# Designing a minibinder against a Methanoculleus nucleotidyltransferase domain

An arginine stands out from a helix of our target, at the edge of a surface otherwise rich in leucine, valine and isoleucine. It offers a binder both a positive charge and a long hydrocarbon stem. The target is a nucleotidyltransferase domain-containing protein from Methanoculleus, and the sequence shown may be just one domain.

Target sequence: MDLLAAGVPLPEWARGIGIYGSYAEGANTAGSDLDLRVLVDEYTPDLEVHAARVGRRAGAVVGTEANLLILTPERLSDLKETDQPFYISLVRSSLTLGGAPIDNA

Starting binder, 75 residues: SSSDLFPFEIRKREFKALYNKIIRLKNNNDDDDDDDEEIARLTTILLQIYIVIVQLTDDDDDVAELARLMRKVQQ

Predicted structure:
């Protein structure tokens, strides 16, 4: 994967971007959803508009549903405490495509 | 500001370079199974670059062009 530059410059509002789930693990099949993620310092309502646009654009190319999970350090901390199985699954299946990984939050 | 476009332009250049490589492999495709496996691998990387790009820009025209090129690779 040397075609993607390490430390991809991101907009100031984003710490990191990536994918998780079956696409990140190479276990995807026909009909698998594309699970995208973005790590930001702070949630804003504008991020929901961004997530919807990214999901539509990615979904149109892959032919399945694509969803962008918006993560903050607070949300990651909350997941560790309240839904640890999902948090562990998210971290284990994660592939970083730019910026910071989520396991350093 | 033109500085806000720098990461997007780098990724778009990378996308187009990889797209052209895939198209050349498909156009020179004999019965060589190695080319088919390489095309599949490069297509996965192309998708990953596309995903990065759609998070970097709001420009509908640029994204629509790249999506069109992605669909050509899939034909």
């Amino acid at each position: 994967m040397d075609l993607l530059a390490a430390g991809v410059p991101l907009p100031e509002w984003a710490r990191g971007i990536g994918i998780y789930g079956s696409y990140a693990e190479g276990a995807n099949t026909a009909g698998s959803d594309l699970d995208l993620r973005v790590l930001v310092d702070e949630y804003t309502p504008d991020l929901e508009v961004h997530a919807a646009r990214v999901g539509r654009r990615a979904g149109a190319v892959v032919g399945t549903e694509a969803n962008l999970l918006i993560l903050t350090p607070e949300r990651l901390s909350d997941l560790k405490e309240t839904d640890q199985p999902f948090y562990i699954s998210l971290v284990r299946s994660s592939l970083t495509l730019g910026g910071a990984p989520i396991d350093n939050a | 500001s033109s500085s806000d476009l720098f990461p997007f332009e780098i990724r778009k250049r990378e996308f187009k370079a990889l797209y052209n490589k895939i198209i050349r492999l498909k156009n020179n495709n004999d019965d060589d199974d190695d080319d088919d496996e390489e095309i599949a691998r490069l297509t996965t990387i192309l998708l990953q670059i596309y995903i990065v790009i759609v998070q970097l820009t709001d420009d509908d025209d640029d994204v629509a062009e790249l999506a069109r090129l992605m669909r050509k690779v899939q034909q």

All structures and binding outcomes here come from computer prediction, not measurement.

The arginine is target Arg57. The binder starts with its second helix across the hydrophobic surface and its first and third helices on either side. Each step makes replacements in the running best and is compared with it.

## Step 1: Leu18 to Met, Leu56 to Ile, Asp58 to Lys

This variant is predicted to bind much worse. In the starting binder, Leu18 rests against target Leu3, Leu56 meets target Pro11, and the loop residue Asp58 forms a salt bridge with target Arg53. The variant cannot be placed reliably, so its contacts are unknown. Lysine facing arginine could be repulsive, but any of the replacements may be responsible.

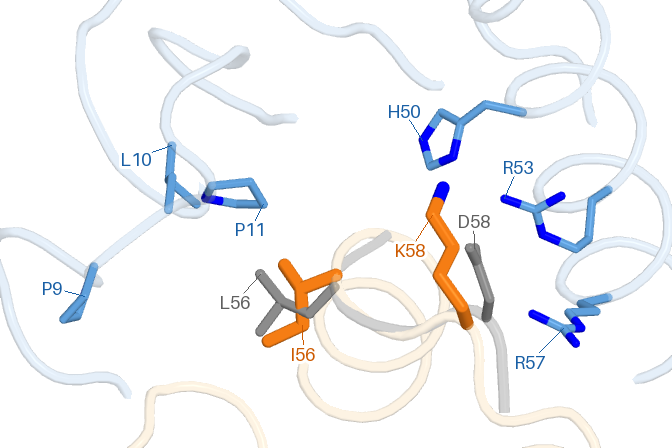
Binder Asp58 to Lys and Leu56 to Ile, laid onto the earlier pose near target Pro11, Arg53 and Arg57, with old side chains gray, new ones orange and target residues blue. Throughout, dashed lines are the polar contacts of just the one model drawn; the text follows the consensus of the predictions, so the two can differ.

## Step 2: Ile45 to Asn

Predicted affinity falls sharply. Ile45, in the binder's second helix, lies against target Leu3, and with asparagine no dependable pose emerges. A polar amide is probably a poor partner for that leucine.

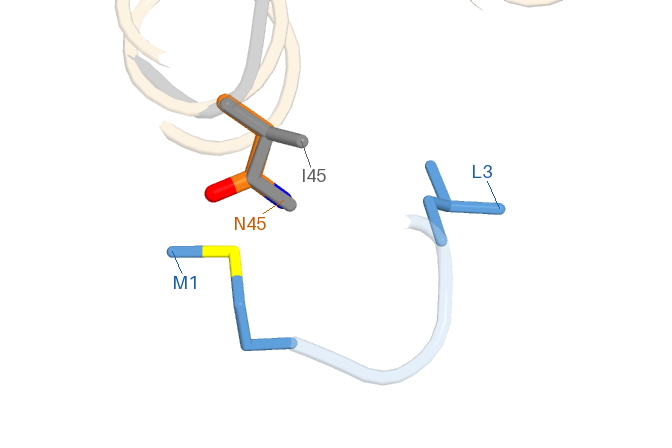
Binder Ile45 to Asn, laid onto the earlier pose beside target Met1 and Leu3.

## Step 3: Ile49 to Val, Gln55 to Asp

This pair is expected to hurt. In the second helix, Ile49 touches target Leu4, while Gln55 reaches target Ile17 and Val54. The variant's placement is uncertain. Both side chains become shorter, and aspartate brings charge to a hydrophobic spot, so either could contribute.

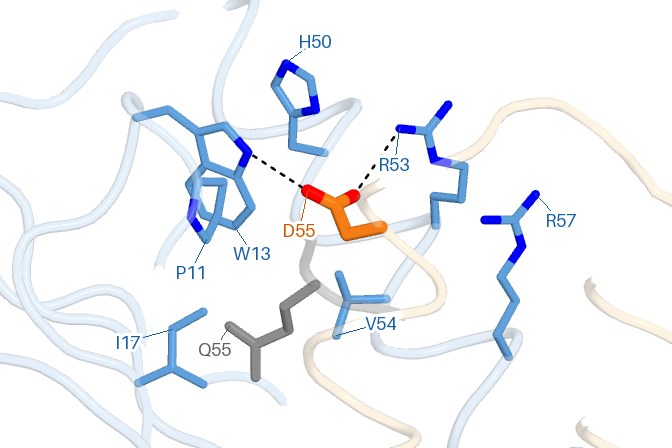
Binder Gln55 to Asp, with target Trp13, Ile17 and Val54.

## Step 4: Glu14 to Asp, Val52 to Ala, Leu56 to Ile

The result is a large fall in predicted affinity. Binder Glu14 only grazes target Leu3, Leu4 and Ala5, whereas Val52 sits against target Ile17 and Leu97, and Leu56 against target Pro11. Alanine might leave a gap and isoleucine branches closer to the backbone, but without a trustworthy pose both explanations are guesses.

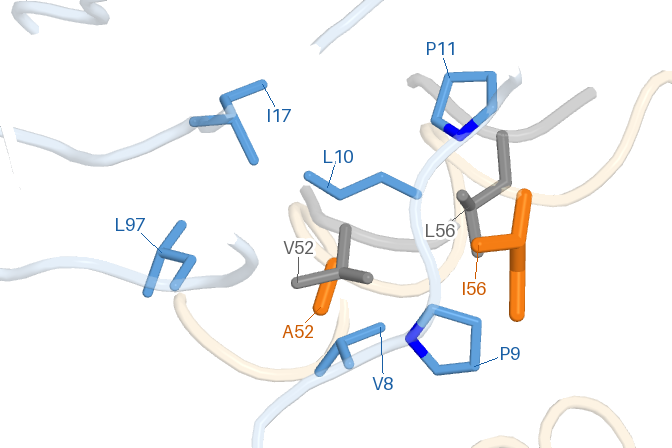
Binder Leu56 to Ile and Val52 to Ala, with target Pro11, Ile17 and Leu97.

## Step 5: Glu14 to Tyr

With this replacement the binder is predicted to bind far worse. Glu14, in the first helix, has only faint contact with target residues 3 to 5, yet the tyrosine variant finds no convincing pose. The contacts do not explain so large a loss.

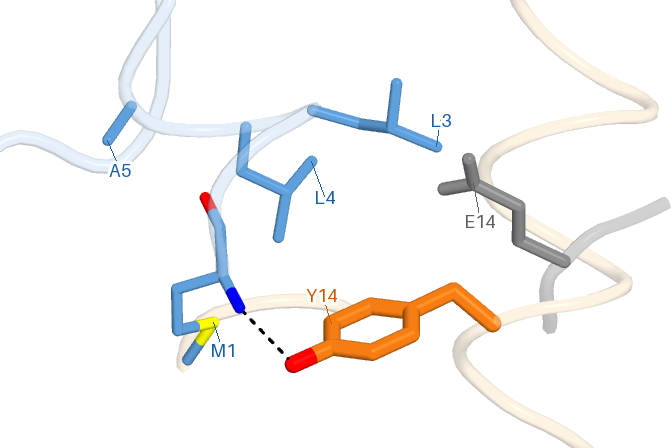
Binder Glu14 to Tyr, beside target Leu3, Leu4 and Ala5.

## Step 6: Glu14 to Asp, Gln48 to Ser, Asp60 to Leu

Together these are expected to hurt badly. Binder Gln48 lies against target Leu97, and Asp60, in the third helix, pairs with target Arg57. Serine has less reach and leucine cannot form a salt bridge, but the pose is unreliable and Glu14 changes too, so the cause stays open.

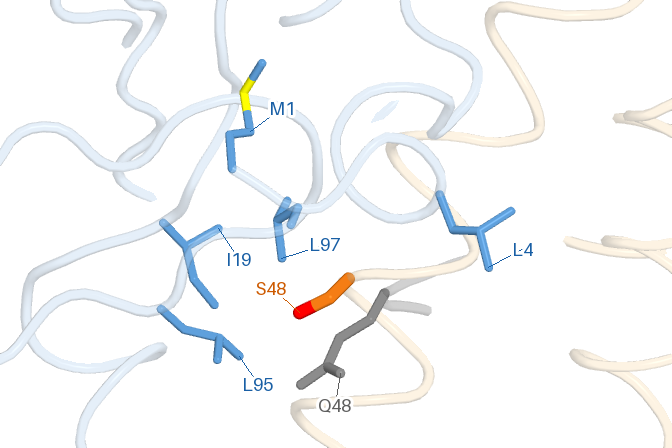
Binder Gln48 to Ser, near target Leu95 and Leu97.

## Step 7: Ser3 to Glu

Predicted affinity rises, and this variant replaces the starting design as the running best. Neither serine nor glutamate holds a steady contact with the target, so the contacts offer no explanation. One possibility is that a negative charge near the beginning of the first helix stabilizes it.

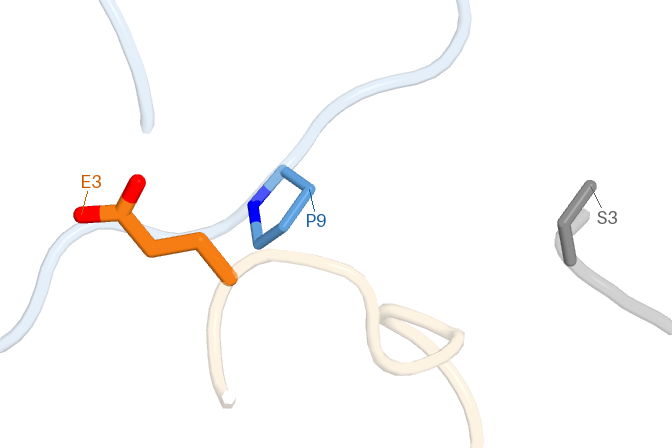
Binder Ser3 to Glu near target Pro9, with the old binder laid onto the new pose.

## Step 8: Val52 to Leu, Gln55 to Phe

The pair is predicted to bind better, and both replacements are carried forward. Binder Gln55 touches target Ile17, His50 and Val54. Phenylalanine keeps Ile17 and Val54 and adds target Trp13, Val38 and Leu68, a hydrophobic pocket well suited to an aromatic ring. Leu52 only brushes target Ile17 and Leu97, which valine contacts more firmly. The ring is therefore the likelier source of the gain, though it is not tested alone here.

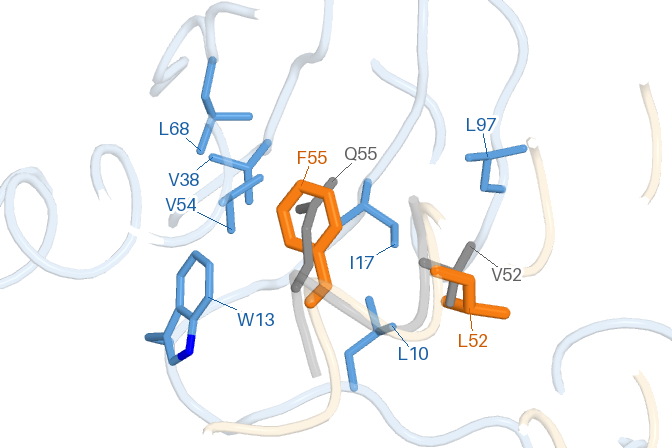
Binder Gln55 to Phe and Val52 to Leu, with target Trp13, Ile17, Val38, Val54, Leu68 and Leu97.

## Step 9: Tyr50 to Phe, Ile51 to Val

Here predicted affinity falls. Binder Tyr50 donates a hydrogen bond to the backbone of target Arg57. Phenylalanine, lacking the hydroxyl, loses that bond and rests against target Ala58 and Val61. The shorter Val51 keeps target Leu36 and Leu97 but no longer reaches Leu34. Binder Gln74 also loses its hydrogen bond to the backbone of target Val61, and the contacts gained elsewhere apparently do not compensate.

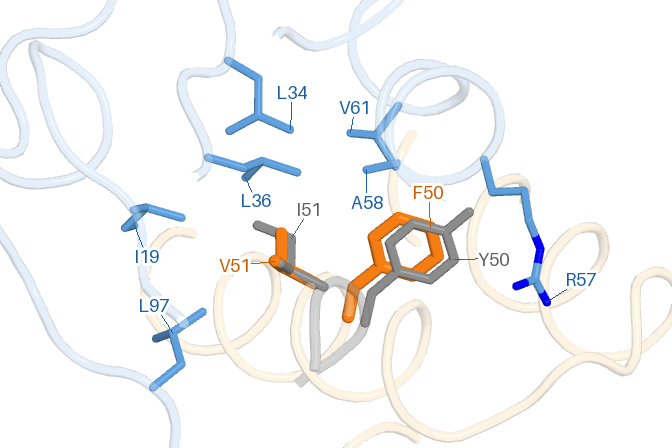
Binder Ile51 to Val and Tyr50 to Phe, with target Leu34, Leu36, Arg57, Val61 and Leu97.

## Step 10: Phe55 to Asp

This variant is predicted to bind worse. Aspartate makes hydrogen bonds to target Trp13 and His50 and a salt bridge to target Arg53, but gives up the ring's contacts with target Ile17, Val38 and Leu68. Filling the pocket seems to be worth more than these polar bonds, perhaps because a carboxylate must shed water to make them.

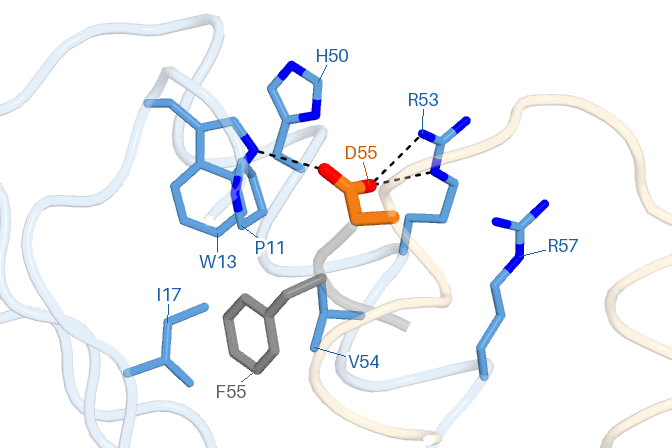
Binder Phe55 to Asp, with target Trp13, Ile17, His50 and Arg53.

## Step 11: Pro7 to Met, Leu47 to Tyr, Val54 to Met

A steep drop in predicted affinity follows. In the running best, Pro7 meets target Pro9, Leu47 meets target Tyr23, and binder Val54 lies against target Val54 and Arg57. All the new side chains are larger, so crowding is plausible, but the pose is too uncertain to show it.

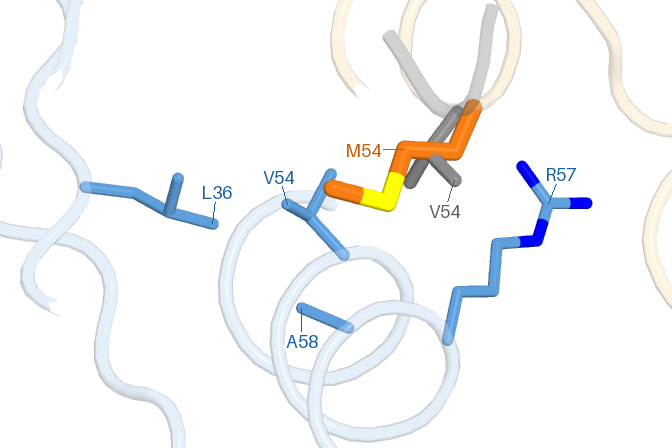
Binder Val54 to Met, with target Leu36, Val54, Arg57 and Ala58.

## Step 12: Pro7 to Leu, Leu52 to Thr, Met70 to Gln

Predicted affinity stays about level, and the running best is unchanged. Binder Leu7 keeps the contact with target Pro9, and Gln70, in the third helix, keeps the one with target Val61. Thr52 settles against target Val8 and Ile17, which leucine only skims. These positions appear to allow some variety.

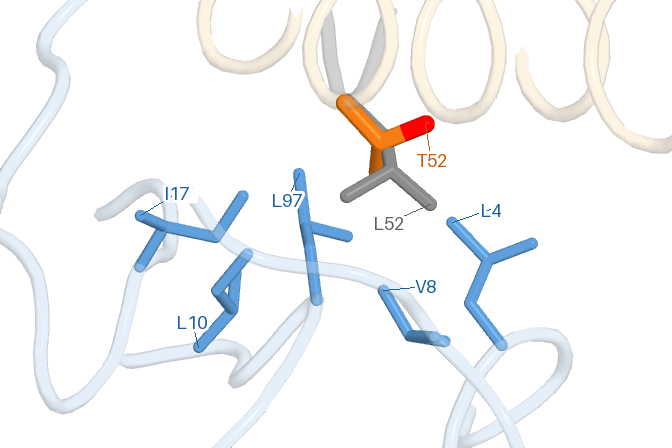
Binder Leu52 to Thr, with target Val8, Ile17 and Leu97.

## Step 13: Val54 to Ala, Asp60 to Ala

The pair is expected to make little difference and is not kept. Binder Ala54 loses touch with target Val54 but stays against target Arg57, now with a hydrogen bond from its own backbone. Ala60 gives up the salt bridge to that arginine. A gain and a loss may cancel, or both may be small.

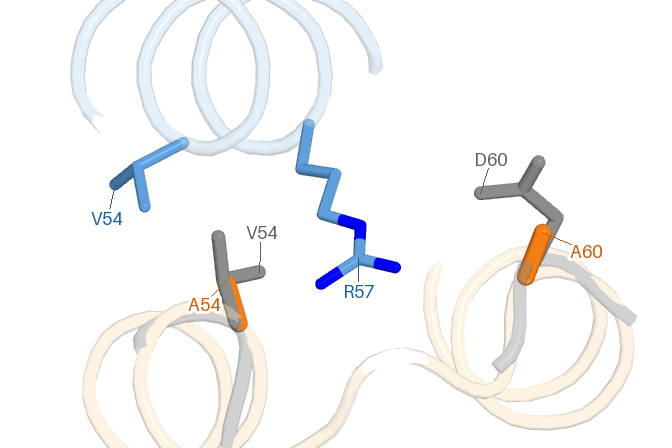
Binder Val54 to Ala and Asp60 to Ala, with target Val54 and Arg57.

## Step 14: Pro7 to Leu, Ile51 to Leu, Val54 to Glu

This combination is predicted to bind much worse. Binder Leu7 and Leu51 keep their predecessors' partners. Glu54 lies against target Arg57 and Ala58 and hydrogen bonds to both, without forming a salt bridge. Meanwhile binder Tyr50 loses its hold on target Arg57, and binder Arg71 its bond to the backbone of target Ala60. Leu7 is tolerated in step 12, so suspicion falls on position 51 or 54; the long glutamate may displace the tyrosine.

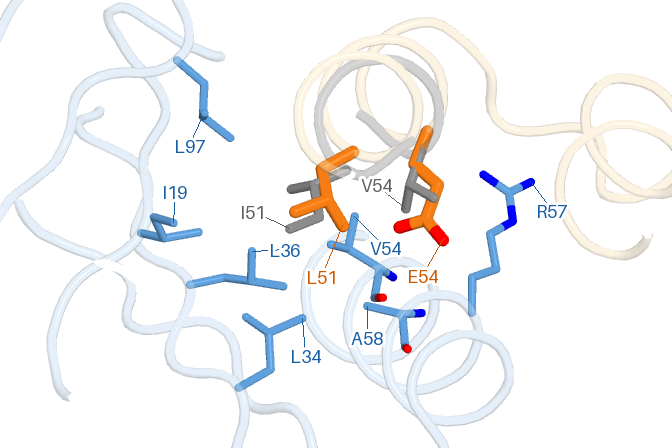
Binder Ile51 to Leu and Val54 to Glu, with target Leu34, Leu36, Arg57, Ala58 and Leu97.

## Step 15: Thr44 to Arg, Val54 to Ala

Predicted affinity rises, and both replacements join the running best. Binder Arg44 just reaches target Gly26, whereas threonine has no steady partner. Ala54 again makes its backbone bond to target Arg57, this time with Asp60 in place. Along the helix, Ile45 gains target Met1, Gln48 gains target Leu95, and Ile51 trades target Leu34 for Ala58. Alanine may let the helix settle closer, but its effect cannot be separated from that of Arg44.

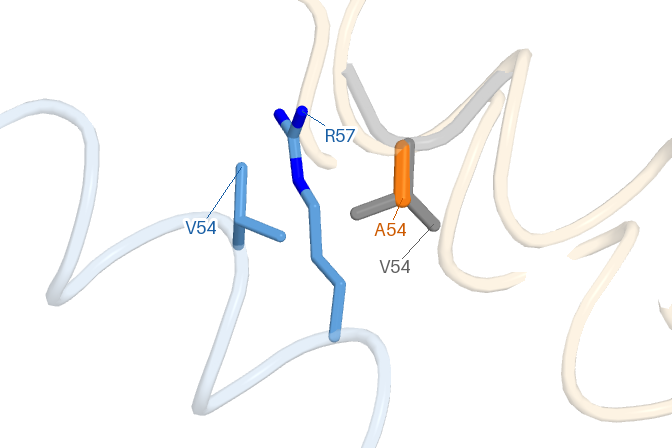
Binder Val54 to Ala, with target Val54 and Arg57.

## Step 16: Asp4 to Ile

The variant is predicted to bind about as well as before and is set aside. Binder Asp4 has no lasting target contact, and isoleucine only grazes target Pro9, probably burying too little surface to matter.

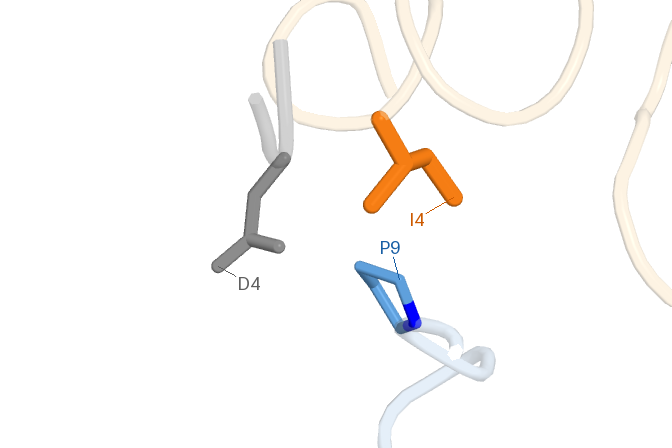
Binder Asp4 to Ile, beside target Pro9.

## Step 17: Ile51 to Trp, Leu52 to Tyr, Asp59 to Tyr

These replacements are expected to hurt severely. Binder Trp51 loses target Leu36 and picks up Val61, Tyr52 extends from target Val8 to Pro9, and Tyr59 stays as marginal to target Arg57 as aspartate is. The whole pose shifts, separating binder Pro7, Ile45 and Leu47 from target Pro9, Met1 and Tyr23, respectively. The rings at 51 and 52 may be too bulky for the middle of the interface.

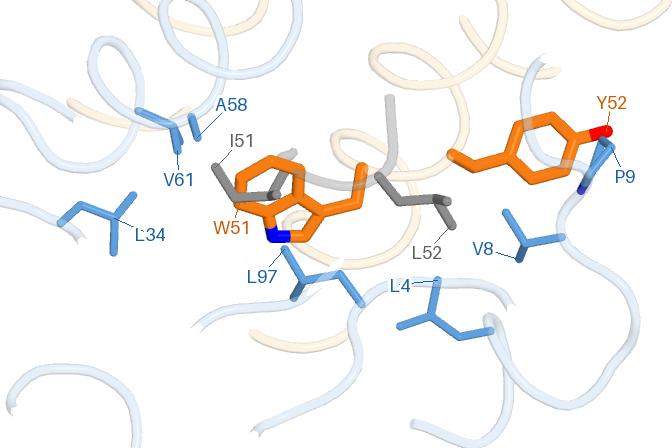
Binder Ile51 to Trp and Leu52 to Tyr, with target Val8, Pro9, Ala58, Val61 and Leu97.

## Step 18: Asp4 to Ile, Pro7 to Tyr, Arg11 to Leu

This variant is predicted to bind better and becomes the running best. Binder Ile4 now lies along target Pro9, Leu10 and Pro11. Tyr7 keeps proline's contact with target Pro9, adds Val8, and hydrogen bonds to the backbone of target Leu3. Leu11, like arginine before it, has only light contact with target Leu4, while Glu3 now meets target Pro9. Since Ile4 alone changes little in step 16, the gain appears to need Tyr7, Leu11 or both, perhaps to seat the first helix against this loop.

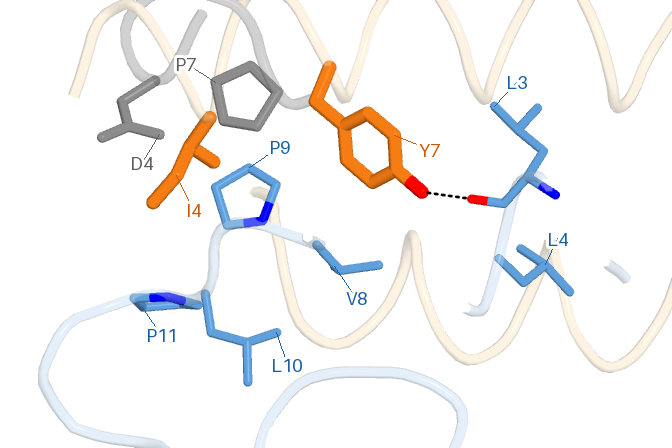
Binder Pro7 to Tyr and Asp4 to Ile, with target Leu3, Val8, Pro9, Leu10 and Pro11.

## The final design

The design from step 18 is the overall best, predicted to bind far better than the start and with a confidently modelled interface. Its new residues are Glu3, Ile4, Tyr7, Leu11, Arg44, Leu52, Ala54 and Phe55.

Final sequence: SSEILFYFEILKREFKALYNKIIRLKNNNDDDDDDDEEIARLTRILLQIYILIAFLTDDDDDVAELARLMRKVQQ

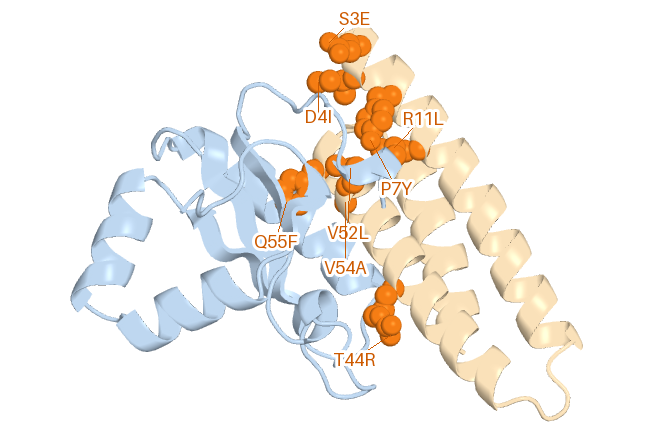
The final complex, with the target pale blue, the binder pale orange and side chains that differ from the start as orange spheres.

## What this target wants from a binder

The predictions favor a largely hydrophobic second helix, with Phe55 in the pocket around target Trp13, Ile17 and Val38, Ile51 against target Leu36 and Leu97, and a nonpolar residue at 45. Around target Arg57 they favor Tyr50, with its hydrogen bond, and a small residue at 54. Binder Asp58 and Asp60 pair with target Arg53 and Arg57, although the latter bridge can be lost alongside Ala54 at little predicted cost. In the first helix, they favor Glu3, and Ile4, Tyr7 and Leu11 as a group beside the target's proline-rich loop.

The clearest things to avoid are Asp55, Asn45 and Tyr14, each predicted to hurt on its own. Long side chains at 54 and large rings at 51 and 52 also look unfavorable, though that evidence comes only from combined replacements.